User: The target is Xaa-Pro aminopeptidase from Bacillota: MFDVPHYIVEAIKTIALSVSNATNIMIGEVGVRRINTVDEIRHYEYGQVLAASNMLRTLDSLQIGKTEIEMASILESEGQRNNVVTIFSTGKRFAKANLYPSMKKMILGDAISMTVGYKGGLSSRTGYLVSDKNQLSETESDYIEKVAAPYFNAVRTWLENIHVGMSGKELYSIIDWCLPKKIYRWSLNPGHLAADEEWLCSPIYKDSNESLESGMILQIDIIPSVEGYSKPCCENGILLANEQLRERIKNQDYEMWRRFETRRQYIKEKLGIELHEDVCPLSNMVAYYRPFLLDKGKALSIID

The starting minibinder is: MSETEKLLKKFKQEYTKGRKSGNGGAARAEIMQELQKFMDEDDEELYKKFREYLNERVKLTDVEPE

Folding the sequences together gives this model.
Amino acid sequence: MFDVPHYIVEAIKTIALSVSNATNIMIGEVGVRRINTVDEIRHYEYGQVLAASNMLRTLDSLQIGKTEIEMASILESEGQRNNVVTIFSTGKRFAKANLYPSMKKMILGDAISMTVGYKGGLSSRTGYLVSDKNQLSETESDYIEKVAAPYFNAVRTWLENIHVGMSGKELYSIIDWCLPKKIYRWSLNPGHLAADEEWLCSPIYKDSNESLESGMILQIDIIPSVEGYSKPCCENGILLANEQLRERIKNQDYEMWRRFETRRQYIKEKLGIELHEDVCPLSNMVAYYRPFLLDKGKALSIID
Amino acid sequence: MSETEKLLKKFKQEYTKGRKSGNGGAARAEIMQELQKFMDEDDEELYKKFREYLNERVKLTDVEPE
């Protein structure tokens, strides 16, 4: 049973409420930097890569019996300021909220939430600390079919359809089609802009006439909630770049462009996701989703 | 075969063709536009079955990170 001092619980609740409120307010309270230059993209790619690298190392190090704090020490950067509170929350602690790391030891069957962020965005993952569905409770054993697969199809749909010139309402409607909000109860808009802050604003709200523009950096942030199951999460960032911006990147930082192309090829060939040409993945973790955390060689993909 | 079953078969074939040609995302977008024409006509079965078909294409596979 979790035993957290009341002062710590209050701090966590206040932070969580502030993050939720910031989603609704950020457009009016912070100077909006929607469009990034090549130099800014380079800086933000570095932050995305650092978050993704720390997340992958953390995922590969997960082990029954380690504490949340031990795991969070792998997840946090050395010497770089985080742009979001580091989250490592397991079992019943995660069932209540996305909490700071504690002294709790991970046990078989725990649902786990992990988040780390730097300037340019964040990486966030959830999963069950199991090797297969047979280690889940009877009521959760269909997790892949009932939750993870519909969620991943929404991630795929987001990645395959997002493009320069698309309106926010078009993308909102497409996600509501494949992952109905009435059923899956996602509480936030499906994606948002990132900059120095992990959350800047979202053009992707119901009835939005805002256009998705070249030079925007967006997080894939769809947060469904299905009663009785762990919340799925596979969040990372992408750049939207039209042909003109892609040519500028090729000319000004060819090595970064090569990283984008390599990531795009991996996503297509290994994950089966056919990205629109405007989509540049900012790390090697985009769409890589391991719902059974102890089955470290397995991730969700799209097959024929 | 019911009208719903005929349309579902058509959409599955269009999706498969798009995937084989490397245009799976575009094929899905076109199908969604067509599907929306039937939403107001209470064809919830078609919508649900095609969504289920797409979800069934999501599998846990042997995949290493990049």
């Amino acid at each position: 049973m979790f035993d957290v001092p009341h002062y710590i619980v209050e701090a966590i609740k206040t932070i969580a409420l502030s993050v939720s409120n910031a989603t609704n307010i950020m457009i009016g309270e912070v100077g909006v930097r929607r469009i990034n230059t090549v130099d800014e993209i380079r800086h933000y790619e570095y932050g995305q890569v650092l978050a993704a690298s720390n997340m992958l190392r953390t995922l590969d190090s997960l082990q029954i019996g380690k504490t949340e704090i031990e795991m969070a020490s792998i997840l946090e950067s050395e010497g770089q300021r985080n742009n979001v509170v580091t989250i490592f929350s397991t079992g019943k602690r995660f069932a209540k909220a996305n909490l700071y790391p504690s002294m709790k030891k991970m046990i078989l069957g725990d649902a786990i939430s992990m988040t780390v962020g730097y300037k340019g965005g964040l990486s966030s993952r959830t999963g069950y600390l199991v090797s297969d569905k047979n280690q889940l409770s009877e009521t959760e054993s269909d997790y892949i079919e009932k939750v993870a697969a519909p969620y991943f199809n929404a991630v795929r749909t987001w990645l395959e359809n997002i493009h320069v010139g698309m309106s926010g309402k078009e993308l909102y409607s497409i996600i509501d089609w494949c992952l109905p909000k009435k059923i899956y109860r996602w509480s936030l808009n499906p994606g948002h802009l990132a900059a120095d802050e992990e959350w800047l604003c979202s053009p992707i709200y119901k009835d939005s006439n805002e256009s998705l523009e070249s030079g925007m950096i967006l997080q894939i942030d769809i947060i469904p909630s299905v009663e009785g199951y762990s919340k799925p999460c596979c969040e990372n960032g992408i750049l939207l770049a039209n042909e003109q911006l892609r040519e500028r990147i090729k000319n000004q930082d060819y090595e970064m462009w090569r990283r984008f192309e390599t990531r795009r090829q991996y996503i297509k060939e290994k994950l089966g996701i056919e990205l629109h040409e405007d989509v540049c993945p900012l790390s090697n973790m985009v769409a890589y989703y391991r719902p059974f955390l102890l089955d470290k060689g397995k991730a969700l993909s799209i097959i024929d | 075969m019911s009208e719903t079953e005929k349309l579902l078969k058509k959409f599955k074939q269009e999706y498969t063709k798009g995937r084989k040609s490397g245009n799976g995302g575009a094929a899905r977008a076109e199908i969604m536009q067509e599907l929306q024409k039937f939403m107001d006509e209470d064809d919830e079965e078609l919508y649900k079955k095609f969504r289920e078909y797409l979800n069934e294409r999501v599998k846990l596979t042997d995949v290493e990170p990049e």

All structures and binding effects here are computed, not measured.

Binder Y15 hydrogen-bonds to target R156, and the G24 backbone to target E274. Would Y15N+G24M bind better or worse than this starting parent?

Advisor: Worse, by prediction. N15 hydrogen-bonds to target D304 instead, and M24 rests against target E274, which loses its bonds to binder R19 and N23. Disturbing this polar cluster may be the cost, though neither mutation is tested alone.

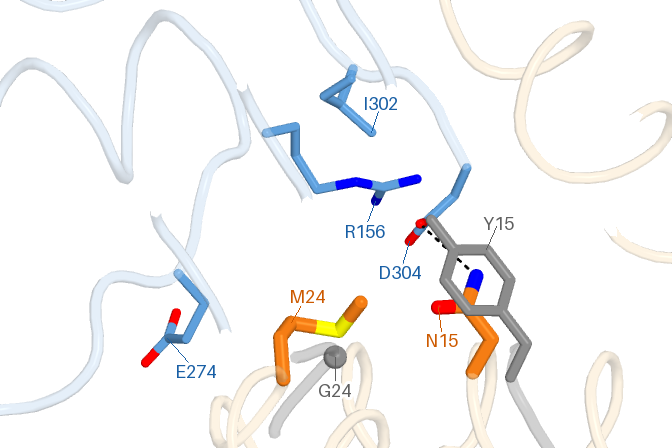
Y15N+G24M near target R156, E274, I302 and D304, with old side chains gray, new ones orange and target residues blue. Dashes in these pictures mark polar contacts in a single prediction; the discussion ignores those that don't recur across predictions.

User: The binder's N23 backbone bonds to target E274, while K59 pairs with the backbone of target S301 and touches I303. Would N23S+K59R raise or lower binding?

Advisor: Neither; predicted binding is about unchanged, so the parent stays. S23 only grazes target E274, and R59 keeps the lysine's contacts, probably because backbone pairing works with either long, basic side chain.

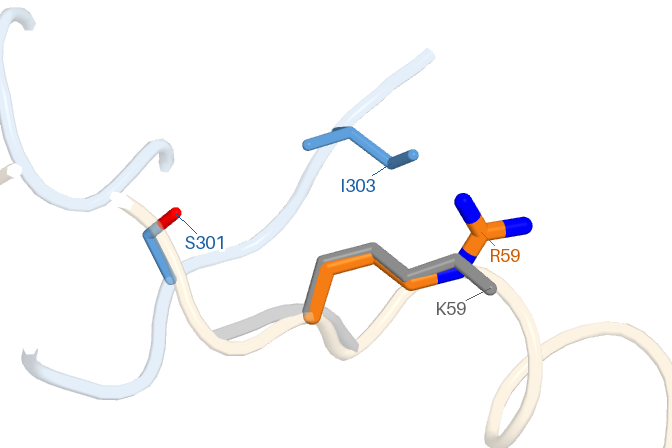
K59R beside target S301 and I303.

User: Binder L54 lies against target W177, and P65 against target L56 and Y288. Is L54I+P65A an upgrade or a downgrade?

Advisor: A predicted downgrade. I54 contacts target A149, P150 and N153 instead of W177, while A65 keeps the proline's partners. Isoleucine's branching may shift the helix, and alanine may loosen the tail, but their effects cannot be separated.

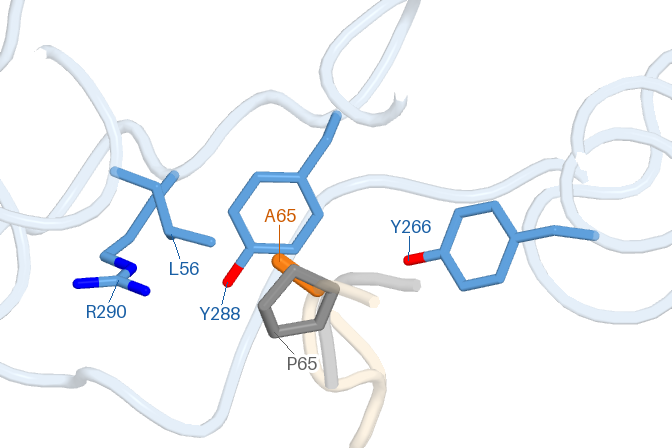
P65A among target L56, Y266, Y288 and R290.

User: The binder's E64 backbone bonds to target Y266, and E66 contacts target Y266 and N284. Does E64P+E66T reduce affinity?

Advisor: No, computed affinity seems steady, and the parent is retained. P64 preserves the backbone bond, while T66 touches target Y266 and hydrogen-bonds to N284. Neither glutamate's charge appears essential.

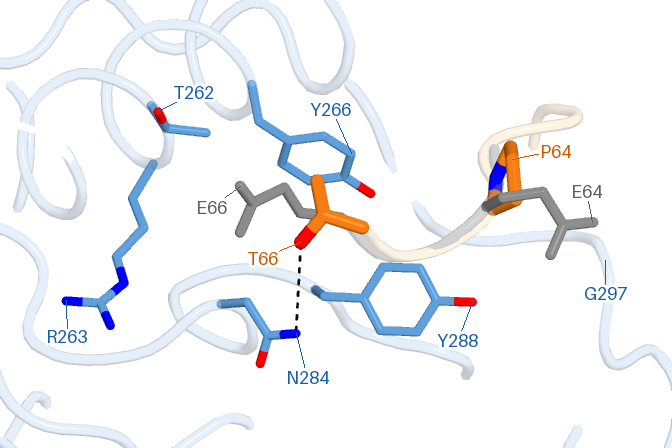
E64P+E66T near target R263, Y266, N284 and Y288.

User: Binder R19 forms salt bridges with target E274 and D304 and bonds to the G272 and I302 backbones. Binder E64 has that backbone bond to target Y266. Would R19W+E64K bind better or worse?

Advisor: About the same in the predictions, so neither mutation is kept. W19 lies across target G272 and I302 through D304, and K64 retains the backbone bond. New packing, with relief of repulsion from target R156, may offset the lost polar bonds.

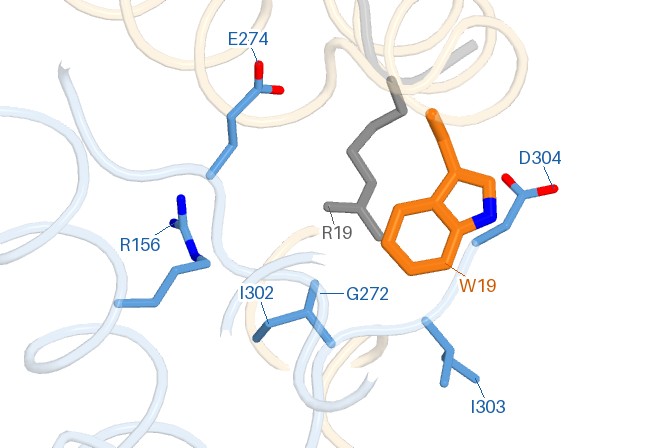
R19W near target R156, G272, E274 and I302 through D304.

User: Binder R28 bonds to target T157 and E160 but sits against positively charged R156. Binder M32 touches target I174 and W177. Would R28N+M32L raise or lower binding?

Advisor: Raise it, the predictions say, and this variant becomes the parent. N28 has no stable target contact, and L32 rests on target I174. Removing a positive charge beside target R156 plausibly outweighs losing the E160 salt bridge, although leucine may also contribute.

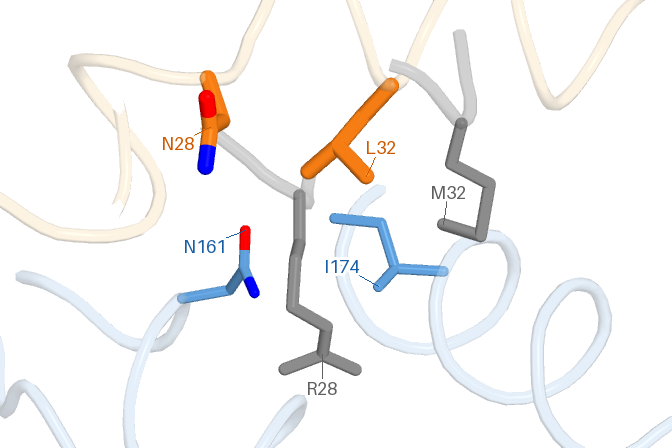
R28N+M32L near target N161 and I174, with the old binder overlaid on the new pose.

User: Binder Y47 touches target W177 and hydrogen-bonds to its backbone, while R51 lies along target C178 and P180. Is Y47M+R51W an upgrade or a downgrade?

Advisor: A downgrade, as modelled. M47 still touches target W177 but lacks the hydroxyl for that bond. W51 contacts target N153 and bonds to the C178 backbone, leaving P180. Either the missing hydroxyl or the bulky ring could be responsible.

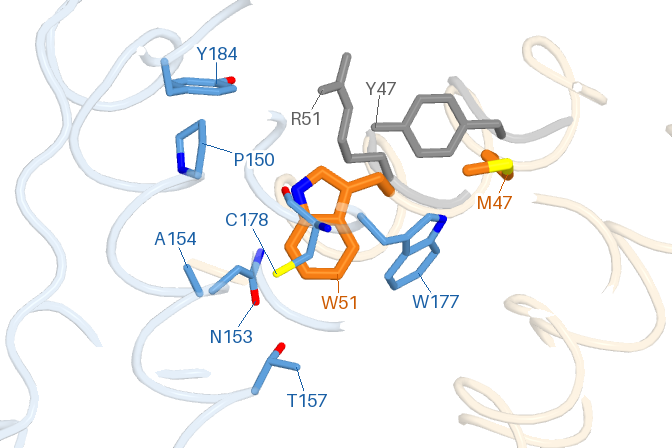
Y47M+R51W near target P150, N153, W177 and C178.

User: Binder E30 makes no lasting target contact, and M39 only brushes target D176 and W177. Does E30L+M39R reduce affinity?

Advisor: No, predicted affinity increases, and both mutations join the parent. R39 forms a salt bridge with target D176 and bonds to its backbone, so complementary charge is a plausible reason. L30 stays off the interface, though it could help by favoring the helix.

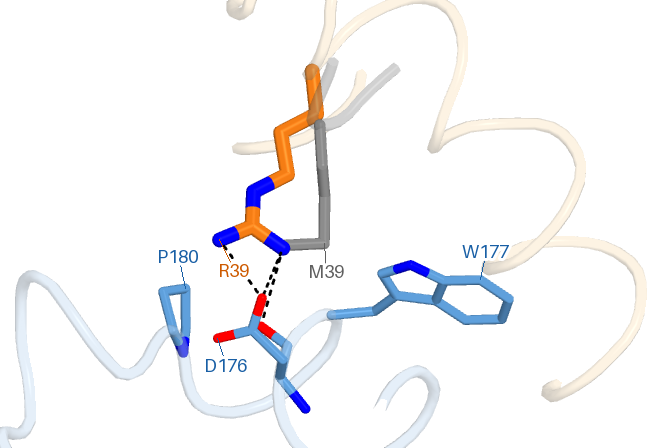
M39R beside target D176, W177 and P180.

User: In this parent, binder N23 and G24 skim target E274, and G24 also skims target E160. Would N23K+G24S bind better or worse?

Advisor: It is predicted to bind worse. K23 finds no steady partner despite the acidic residues nearby, and S24 presses against target E274. Binder Y15 and Y47 lose their hydrogen bonds to target R156 and W177, suggesting that the helices settle differently.

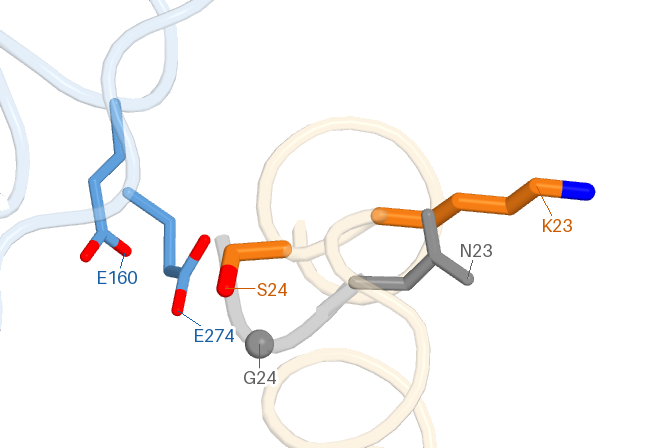
N23K+G24S near target E160 and E274.

User: Binder P65 sits on target L56 and Y288, while E66 contacts target R263, Y266 and N284. Would P65W+E66N raise or lower binding?

Advisor: The expected effect is to lower it. W65 keeps the proline's partners and adds target N284, but N66 retains only target Y266, losing the backbone bond to N284. A larger ring apparently cannot make up for that loss, or perhaps for proline's rigidity.

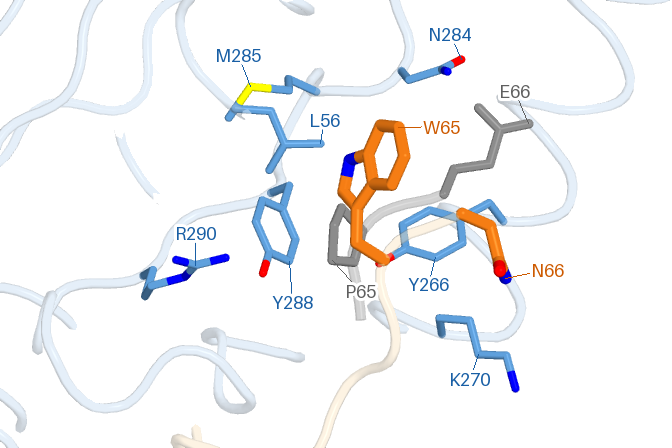
P65W+E66N among target L56, Y266, N284 and Y288.

User: Binder D42 is in a loop with no steady target contact. T61 pairs with the backbone of target A299 and hydrogen-bonds to S301. Is D42G+T61S an upgrade or a downgrade?

Advisor: A predicted upgrade, making this the parent. S61 keeps both interactions, and G42 remains off the interface. Elsewhere, binder N28 gains a bond to target T157 and A29 meets target I174, while R39 loses its salt bridge. Glycine may let the helices reseat, but contacts at the mutated positions do not explain the gain.

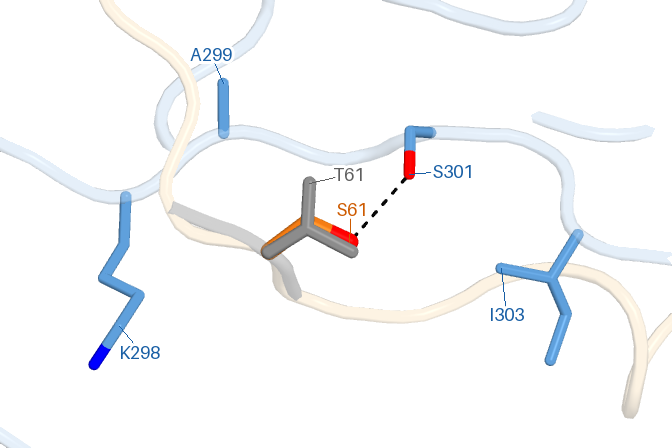
T61S beside target K298, A299, S301 and I303.

User: The backbones of binder G24 and G25 now bond to target E274 and N161, respectively. Does G24S+G25A reduce affinity?

Advisor: Yes, computed affinity decreases. S24 adds a hydrogen bond to target E274, but A25 loses target N161, and the new contacts of binder N28 and A29 disappear. The start of this helix may have too little room for both side chains.

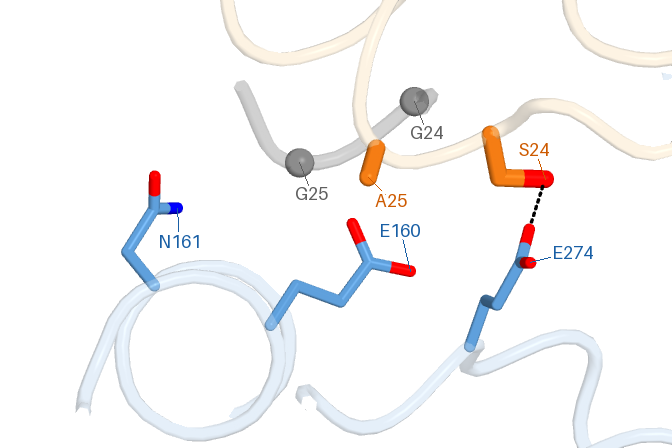
G24S+G25A near target E160, N161 and E274.

User: Binder R51 still rests on target C178 and P180, and P65 on target L56 and Y288. Would R51I+P65A bind better or worse?

Advisor: Far worse, by prediction. I51 touches target W177 and C178 but misses P180. A65 keeps its partners, while binder G24 and G25 lose their backbone bonds to the target. Isoleucine may lack arginine's reach, though P65A also appears in an earlier losing variant and could share the blame.

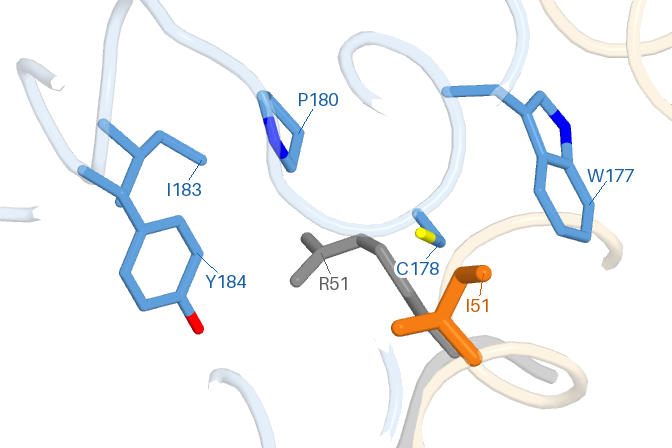
R51I near target W177, C178, P180, I183 and Y184.

User: Binder Q36 leans on target W177, and D40 has no stable target contact. Would Q36K+D40E raise or lower binding?

Advisor: Lower it, according to the predictions. K36 still touches target W177 and E40 remains unengaged, so the local contacts offer little explanation. Farther away, binder R19, G25 and A29 lose interactions with target E274, N161 and I174, respectively.

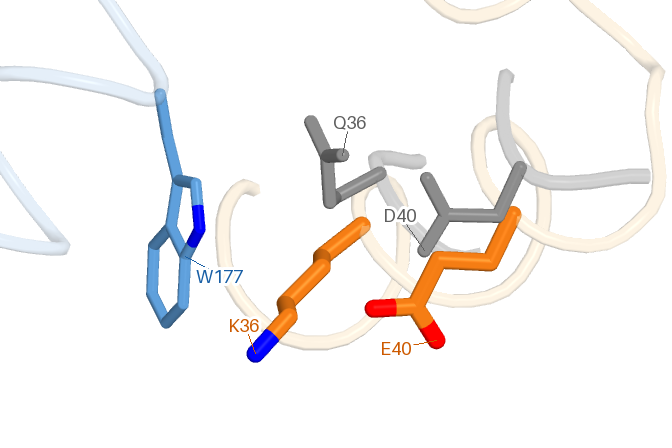
Q36K+D40E with target W177.

User: The binder's G24 backbone bonds to target E274, and D62 forms a salt bridge with target K298. Is G24S+D62E an upgrade or a downgrade?

Advisor: Neither; it is a predicted sideways move, and the parent stands. S24 hydrogen-bonds to target E160 instead, while E62 touches target K298 without the salt bridge. Serine thus seems tolerable at binder position 24 here, so the earlier G24S losses may depend on the accompanying mutations.

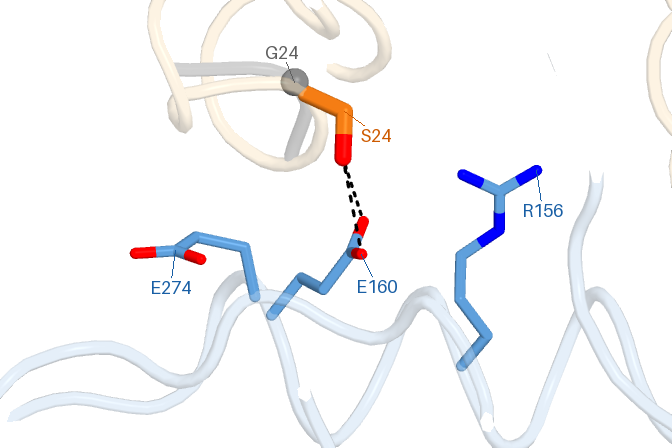
G24S near target R156, E160 and E274.

User: Which design comes out best overall?

Advisor: The one carrying R28N+E30L+M32L+M39R+D42G+T61S, which is predicted to bind far better than the start and has a confidently modelled interface. Its sequence is: MSETEKLLKKFKQEYTKGRKSGNGGAANALILQELQKFRDEGDEELYKKFREYLNERVKLSDVEPE

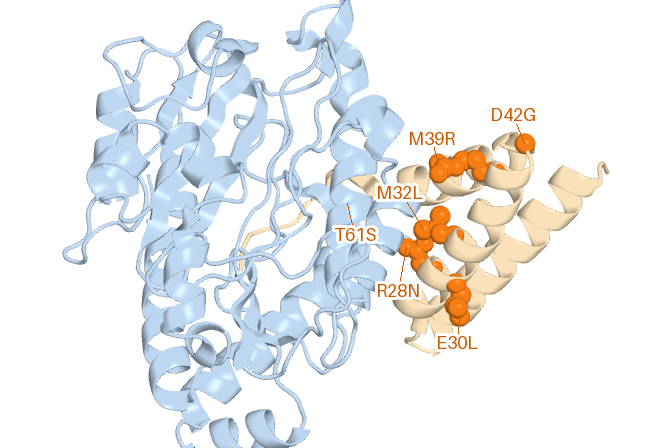
The final complex, with the target pale blue, the binder pale orange and side chains that differ from the start as orange spheres.

User: What does this target want from a binder?

Advisor: The predictions favor an extended segment, binder positions 57 to 63, pairing its backbone with target G297 through I303. Hydrophobic V58 and L60 cover patches around target F152 and F292, and a small hydroxyl side chain at 61 reaches target S301. In the tail, they favor proline at 65 against target L56 and Y288, whereas position 64 binds through its backbone and tolerates substitution.

On the binder's helices, the favored arrangement surrounds target W177 with L32, Q33, Q36 and a hydrogen-bonding Y47, while the long R51 reaches target P180. It has a neutral residue at 28, near target R156, and glycine at 25, bonding to target N161. Binder Y15 and R19 supply polar contacts, although tryptophan appears acceptable at 19. L30, R39 and G42 accompany predicted gains, but none holds a steady target contact in the final complex.

The predictions argue against crowding binder positions 24 and 25 and against replacing Y47, R51 or P65. Since every variant pairs mutations, these preferences for individual positions remain inferences.